Biochemist: The target is an N-acetyltransferase from Eubacteriales, possibly a single domain of it.

Target sequence: MEWNVEENRLYSQEENGELIAEATFERKENGDININHVYVNPKMRGQSLADKTMKAMVDYLREEGCKATATCTYADSWFDKNKELCKDILSKYKEM

Starting minibinder: QSEDEILREAAEKDVAKYREKYGDKATIVTLRKELGGVPYYKVIVVVDGEVRYSSNNLDDVLAQ

The two are predicted to dock like this:
Amino acid sequence: MEWNVEENRLYSQEENGELIAEATFERKENGDININHVYVNPKMRGQSLADKTMKAMVDYLREEGCKATATCTYADSWFDKNKELCKDILSKYKEM
Amino acid sequence: QSEDEILREAAEKDVAKYREKYGDKATIVTLRKELGGVPYYKVIVVVDGEVRYSSNNLDDVLAQ
Repeated sequence: MEWNVEENRLYSQEENGELIAEATFERKENGDININHVYVNPKMRGQSLADKTMKAMVDYLREEGCKATATCTYADSWFDKNKELCKDILSKYKEM
Repeated sequence: QSEDEILREAAEKDVAKYREKYGDKATIVTLRKELGGVPYYKVIVVVDGEVRYSSNNLDDVLAQ
């Protein structure tokens, strides 16, 4: 699957420009990335697009050497389920 | 054609090459970045959790 990353979003589009899936995020003052929203096009349910979005976010975070938190409920739960695989890019909330 | 469009098209060529090579097995991520207000692009290709290709075209901008 093909993704684009801009200042505050990681997203995938169809050729016609229709949004397939997106994660939005913000850079915290300590340099960490906070994932605040995950979107999946409702026409494309049943393709594990939210899971693929989070995996692409992990790939991006690893390549850029960034740590992450999540205020988005889906992203937070996803990190809890996958914390062993994501230890290298998970920011500890209390390490401020 | 703007410099940003030229660099974006170069990144899209890399994406097309690795789309053909790996198909649905690859996650391909194109990052738009800036250095001193100058845009450049980084392409990464990940297969089975491993980075198989990584490049950027910042040096192309600085060489021009």

Structural biologist: Every structure and outcome here comes from prediction, with no measured affinity behind it.

Biochemist: What does I28V do, in the binder's first strand?

Structural biologist: The modelled interface deteriorates sharply. In the starting design, our incumbent, I28 makes backbone hydrogen bonds with the target's M1 and W3, and its side chain rests against the target's E2. With valine, no reliable pose emerges. Valine suits strands well and is only one carbon smaller, so the fit here may be very exact.

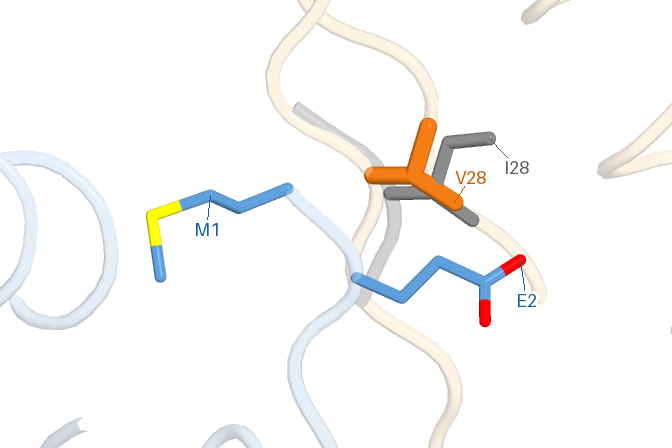
I28V beside target M1 and E2, with the old side chain gray, the new one orange and the target's residues blue. Dashes in these pictures mark polar contacts in a single prediction; a bond that most other predictions lack is treated as absent in the text.

Biochemist: And K42P, in the second strand?

Structural biologist: It is predicted to diminish binding greatly. Binder K42 lies against target E63 and forms salt bridges with both E63 and E64, whereas the proline variant cannot be placed with confidence. Proline has neither the charge nor the reach of lysine, and its missing backbone NH probably disturbs the sheet too.

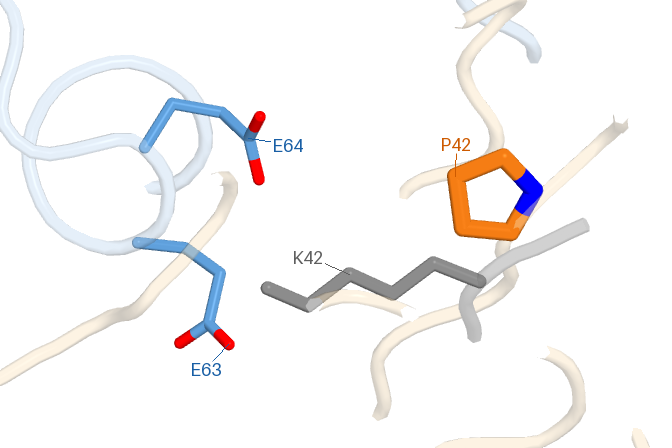
K42P overlaid on the incumbent's pose, with target E63 and E64.

Biochemist: How does R19E fare, in the first helix?

Structural biologist: It underperforms badly in silico. The binder's R19 touches the target's E2 and makes a salt bridge with it. The variant has no dependable pose, plausibly because an attractive pair has become two negative charges that repel each other.

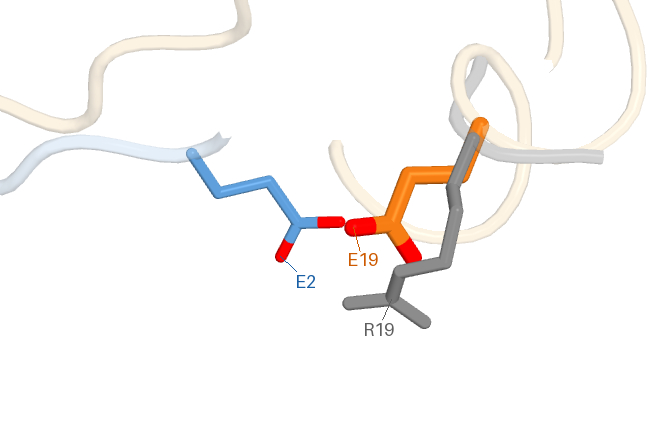
R19E overlaid on the incumbent's pose, with target E2.

Biochemist: What about L31K, back in the first strand?

Structural biologist: Predicted binding falls steeply. Binder L31 nestles against target V5, Y60 and E64, where a target strand meets a helix. With lysine, the placement of the binder becomes uncertain. Despite the nearby glutamate, the valine and tyrosine probably make this a poor place to bury a charge.

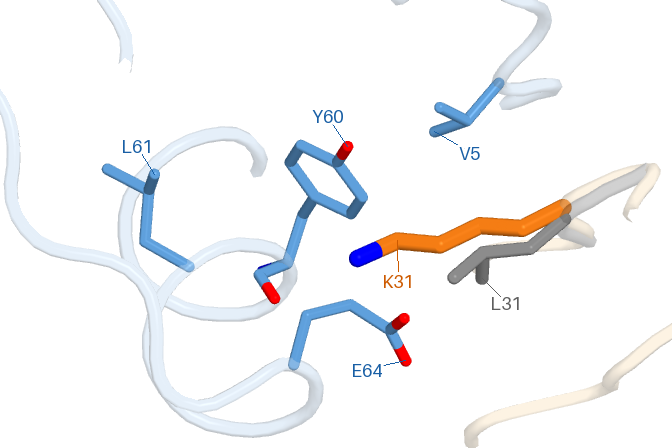
L31K overlaid on the incumbent's pose, with target V5, Y60, L61 and E64.

Biochemist: Suppose position 28 becomes aromatic, with I28Y?

Structural biologist: The modelled interface deteriorates a great deal. Tyrosine keeps the backbone hydrogen bonds to target M1 and W3 and still touches E2, but the pose shifts and binder V15 loses its contact with E2. The ring may be too bulky for the space. Taken with valine, that suggests a narrow tolerance for size.

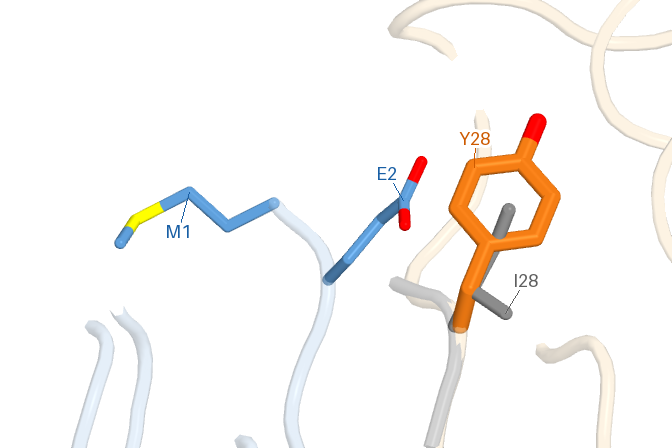
I28Y with target M1 and E2.

Biochemist: What happens with I44K, in the second strand?

Structural biologist: It falls far below the incumbent in silico. Binder I44 packs against target E63, and the lysine variant yields no trustworthy pose. A positive charge beside a glutamate sounds attractive, but glutamate also has a hydrocarbon stem, which a branched nonpolar side chain may cover better. Lysine might also crowd the positive charge of binder K42.

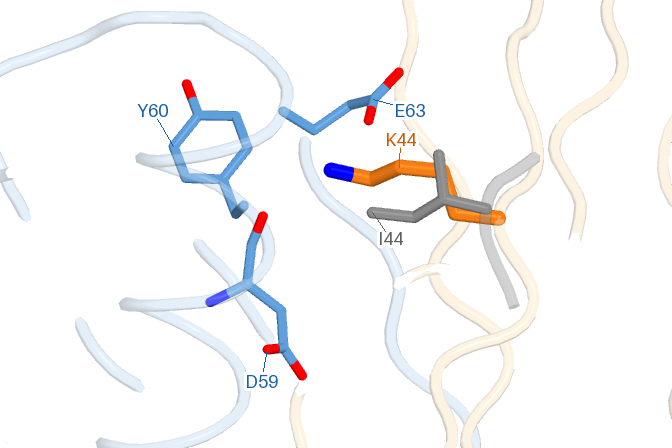
I44K overlaid on the incumbent's pose, with target D59, Y60 and E63.

Biochemist: And V15H, in the first helix?

Structural biologist: A large loss of binding is predicted. Binder V15 sits against target E2, as I28 and R19 do. With histidine, the complex has no well-defined arrangement. I suspect the larger, polar ring fits poorly where a compact nonpolar group sat.

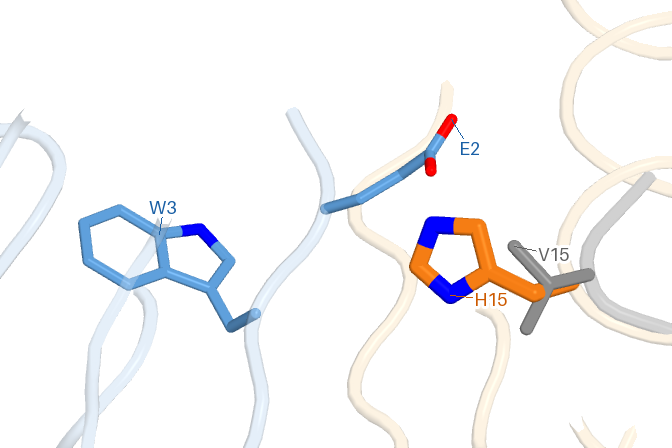
V15H overlaid on the incumbent's pose, with target E2 and W3.

Biochemist: How about arginine there, V15R?

Structural biologist: It underperforms in silico, though by less than histidine. Arginine trades valine's packing on target E2 for a salt bridge with it and a hydrogen bond to target N4. Those new bonds apparently fail to make up for the snug nonpolar contact, perhaps because polar groups must give up water to form them.

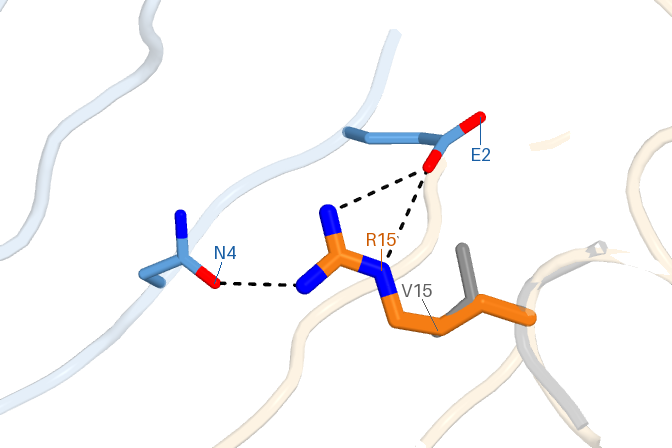
V15R with target E2 and N4.

Biochemist: What does A26F do, in the first strand?

Structural biologist: The modelled interface deteriorates severely. Binder A26 makes a backbone hydrogen bond with target M1, at one end of the paired strands, and no credible pose is found with phenylalanine. Its backbone could make the same bond, so the likelier trouble is a ring that crowds either the interface or the binder's own fold.

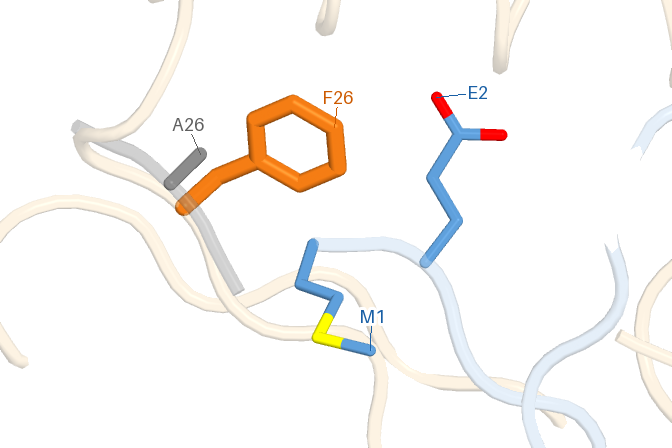
A26F overlaid on the incumbent's pose, with target M1 and E2.

Biochemist: Where does K42R land?

Structural biologist: Far behind the incumbent in silico. Yet arginine, like lysine, lies against target E63 and forms salt bridges with E63 and E64. The contacts don't explain the drop, but evidently keeping the charge is not enough at this position.

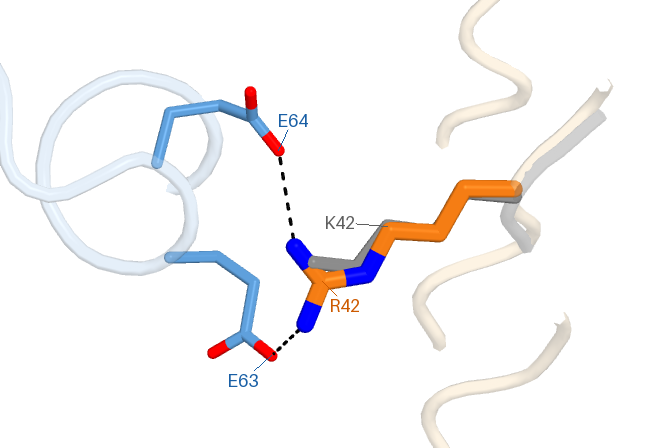
K42R with target E63 and E64.

Biochemist: And a neutral polar substitution, L31Q?

Structural biologist: It is predicted to diminish binding drastically. Leucine's packing against target V5, Y60 and E64 gives way to an unresolved pose. Glutamine is similar in size and uncharged, so this result and the lysine one together suggest that the patch disfavors polar groups in general.

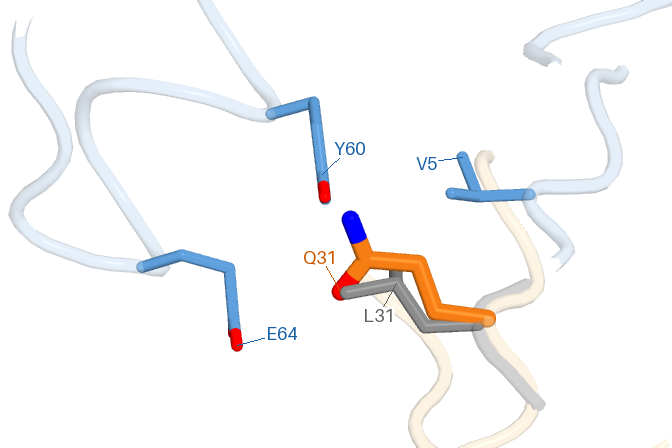
L31Q overlaid on the incumbent's pose, with target V5, Y60 and E64.

Biochemist: What comes of I28S?

Structural biologist: Another large deterioration of the modelled interface. Serine leaves the binder without a convincing pose. It removes most of the surface that isoleucine lays against target E2, and may support the strand pairing with M1 and W3 less well. With valine, tyrosine and serine all far behind, isoleucine's particular size and shape seem to matter.

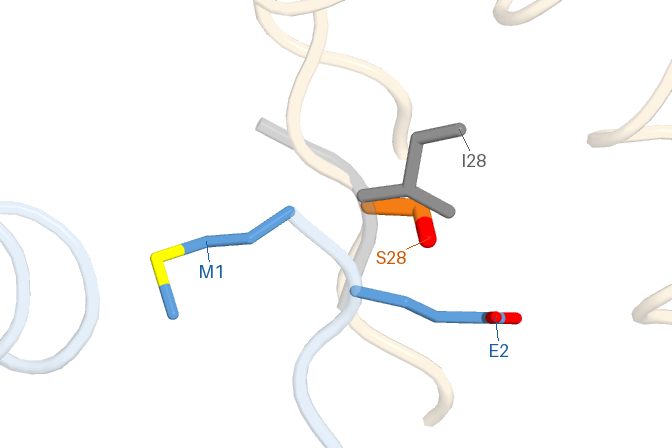
I28S with target M1 and E2.

Biochemist: How does K33L do, further along that strand?

Structural biologist: It underperforms by a wide margin in silico. Binder K33 forms a salt bridge with target E64, which leucine cannot make, and the variant's pose is unreliable. Nonpolar bulk appears to be no replacement for the charge pair.

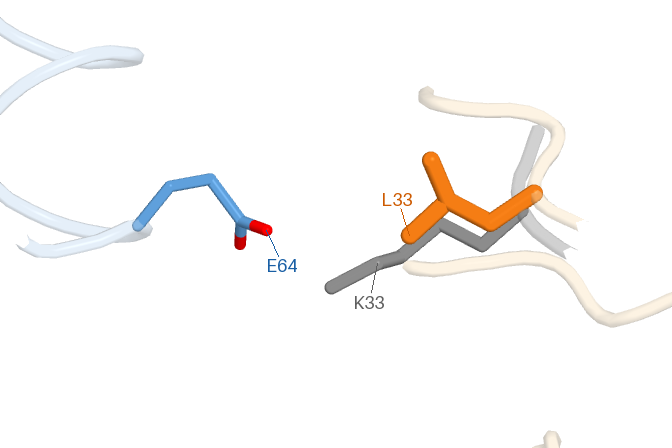
K33L overlaid on the incumbent's pose, with target E64.

Biochemist: And reversing the charge, with K33E?

Structural biologist: That is expected to diminish binding greatly, and again the binder has no settled position. Glutamate would put a negative charge where lysine paired with target E64. Since neutral leucine also does so poorly, losing the salt bridge may be enough, even without repulsion.

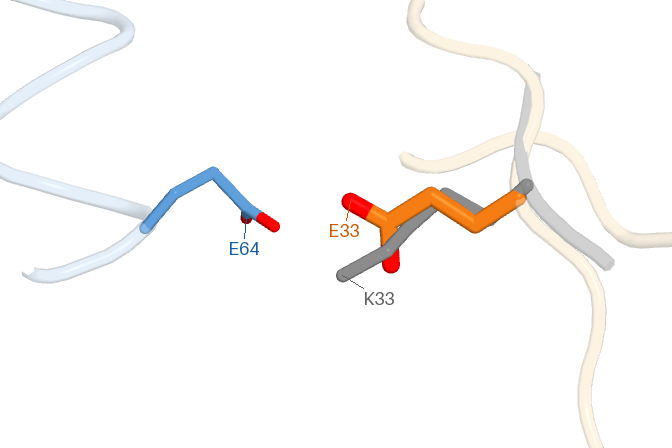
K33E overlaid on the incumbent's pose, with target E64.

Biochemist: What about the same substitution in the second strand, K42E?

Structural biologist: The modelled interface deteriorates dramatically. Lysine's salt bridges to target E63 and E64 are replaced by no pose we can trust. A third carboxylate beside those two would probably be repelled, although the arginine result warns that charge is only part of what this position needs.

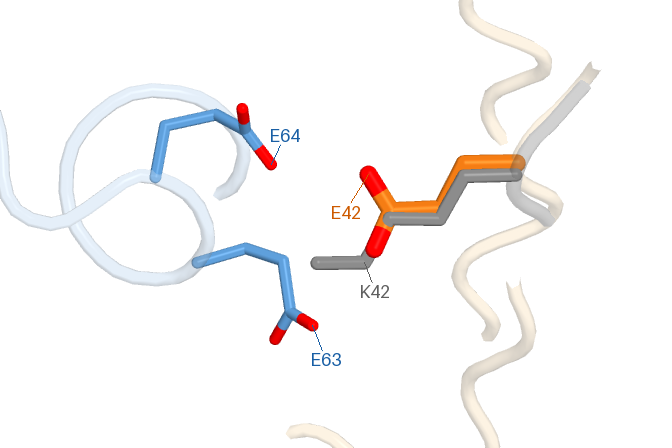
K42E overlaid on the incumbent's pose, with target E63 and E64.

Biochemist: What does S55Q do, in the third strand?

Structural biologist: It outperforms the starting design in silico and becomes the incumbent. Neither serine nor glutamine at binder position 55 touches the target consistently. Elsewhere, binder R19 stops packing against target E2 while keeping its salt bridge. That doesn't account for the gain, so an indirect effect through the binder's sheet is only a guess.

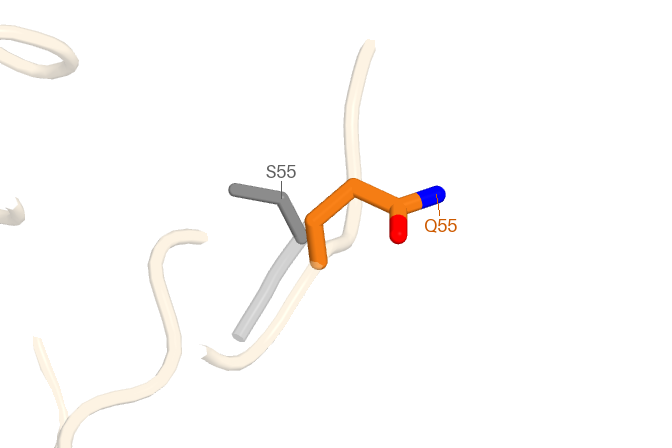
S55Q, with no target residue close enough to be drawn.

Biochemist: And V29L, in the first strand of that incumbent?

Structural biologist: It is predicted to boost binding, so the incumbent now carries S55Q+V29L. Valine at binder position 29 touches target W3, while leucine keeps that contact and also reaches D59 on the target's helix. The extra carbon probably fills space between the target's strand and helix, extending the packing without adding a polar group.

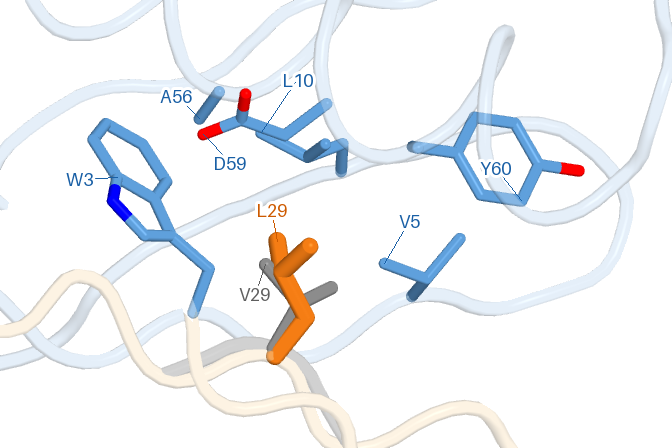
V29L with target W3, V5, L10, A56, D59 and Y60.

Biochemist: How does L31M compare?

Structural biologist: It underperforms the incumbent in silico and is not kept. Methionine still packs against target V5 and Y60, but touches E63 in place of E64, and binder K42 loses its salt bridge to E64. Unlike lysine and glutamine, it holds a pose, consistent with a nonpolar site, although it is tested on a different incumbent. Leucine's branched shape seems the better fit.

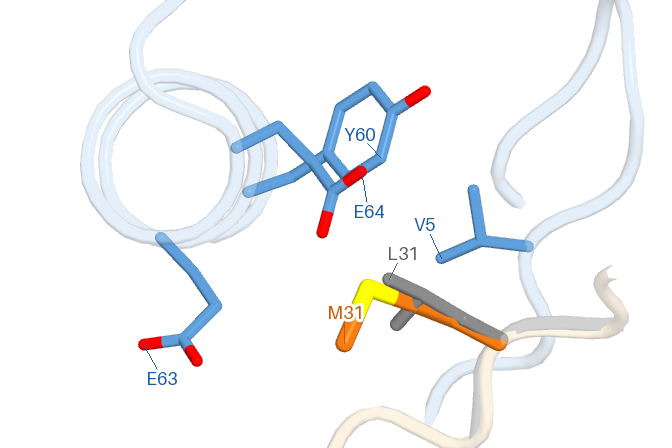
L31M with target V5, Y60, E63 and E64.

Biochemist: Which design comes out best overall?

Structural biologist: The one with S55Q+V29L. It far outperforms the starting design in silico, and its interface is predicted with confidence.

Final sequence: QSEDEILREAAEKDVAKYREKYGDKATILTLRKELGGVPYYKVIVVVDGEVRYSQNNLDDVLAQ

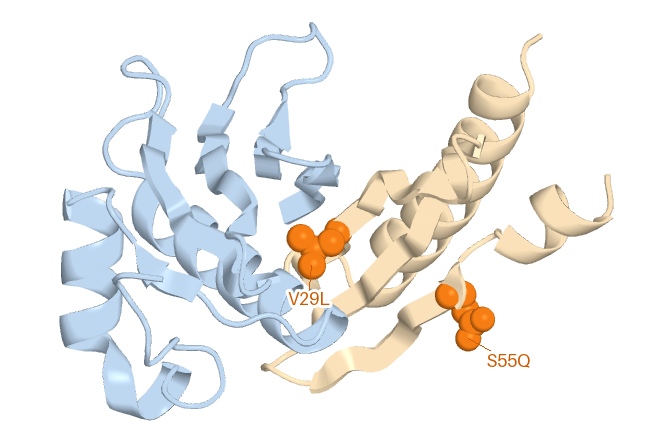
The final complex, with the target pale blue, the binder pale orange and the side chains changed by S55Q+V29L as orange spheres.

Biochemist: So what does this target want from a binder?

Structural biologist: The predictions favor a strand that pairs with the target's N-terminal strand, with binder A26, I28, T30 and R32 making backbone hydrogen bonds to target M1, W3 and V5. Around that pairing, they favor closely fitted nonpolar side chains: alanine at 26, V15 and I28 against target E2, L29 against W3 and D59, L31 against V5, Y60 and E64, and I44 against E63.

They also favor specific positive charges, with binder R19 paired to target E2, and K33 and K42 both paired to E64 in the final design. Glutamine is preferred to serine at 55, for unclear reasons. Binder V46 packs against target D59 and binder S54 hydrogen-bonds to E63, but neither is varied here, nor are T30 and R32.

The predictions argue against acidic residues at binder positions 19, 33 and 42, proline at 42, aromatic bulk at 26 or 28, and polar side chains at 15, 28, 31 or 44, even where a target glutamate seems to invite a positive charge. Conservative substitutions need care too, since I28V, K42R and L31M all diminish predicted binding.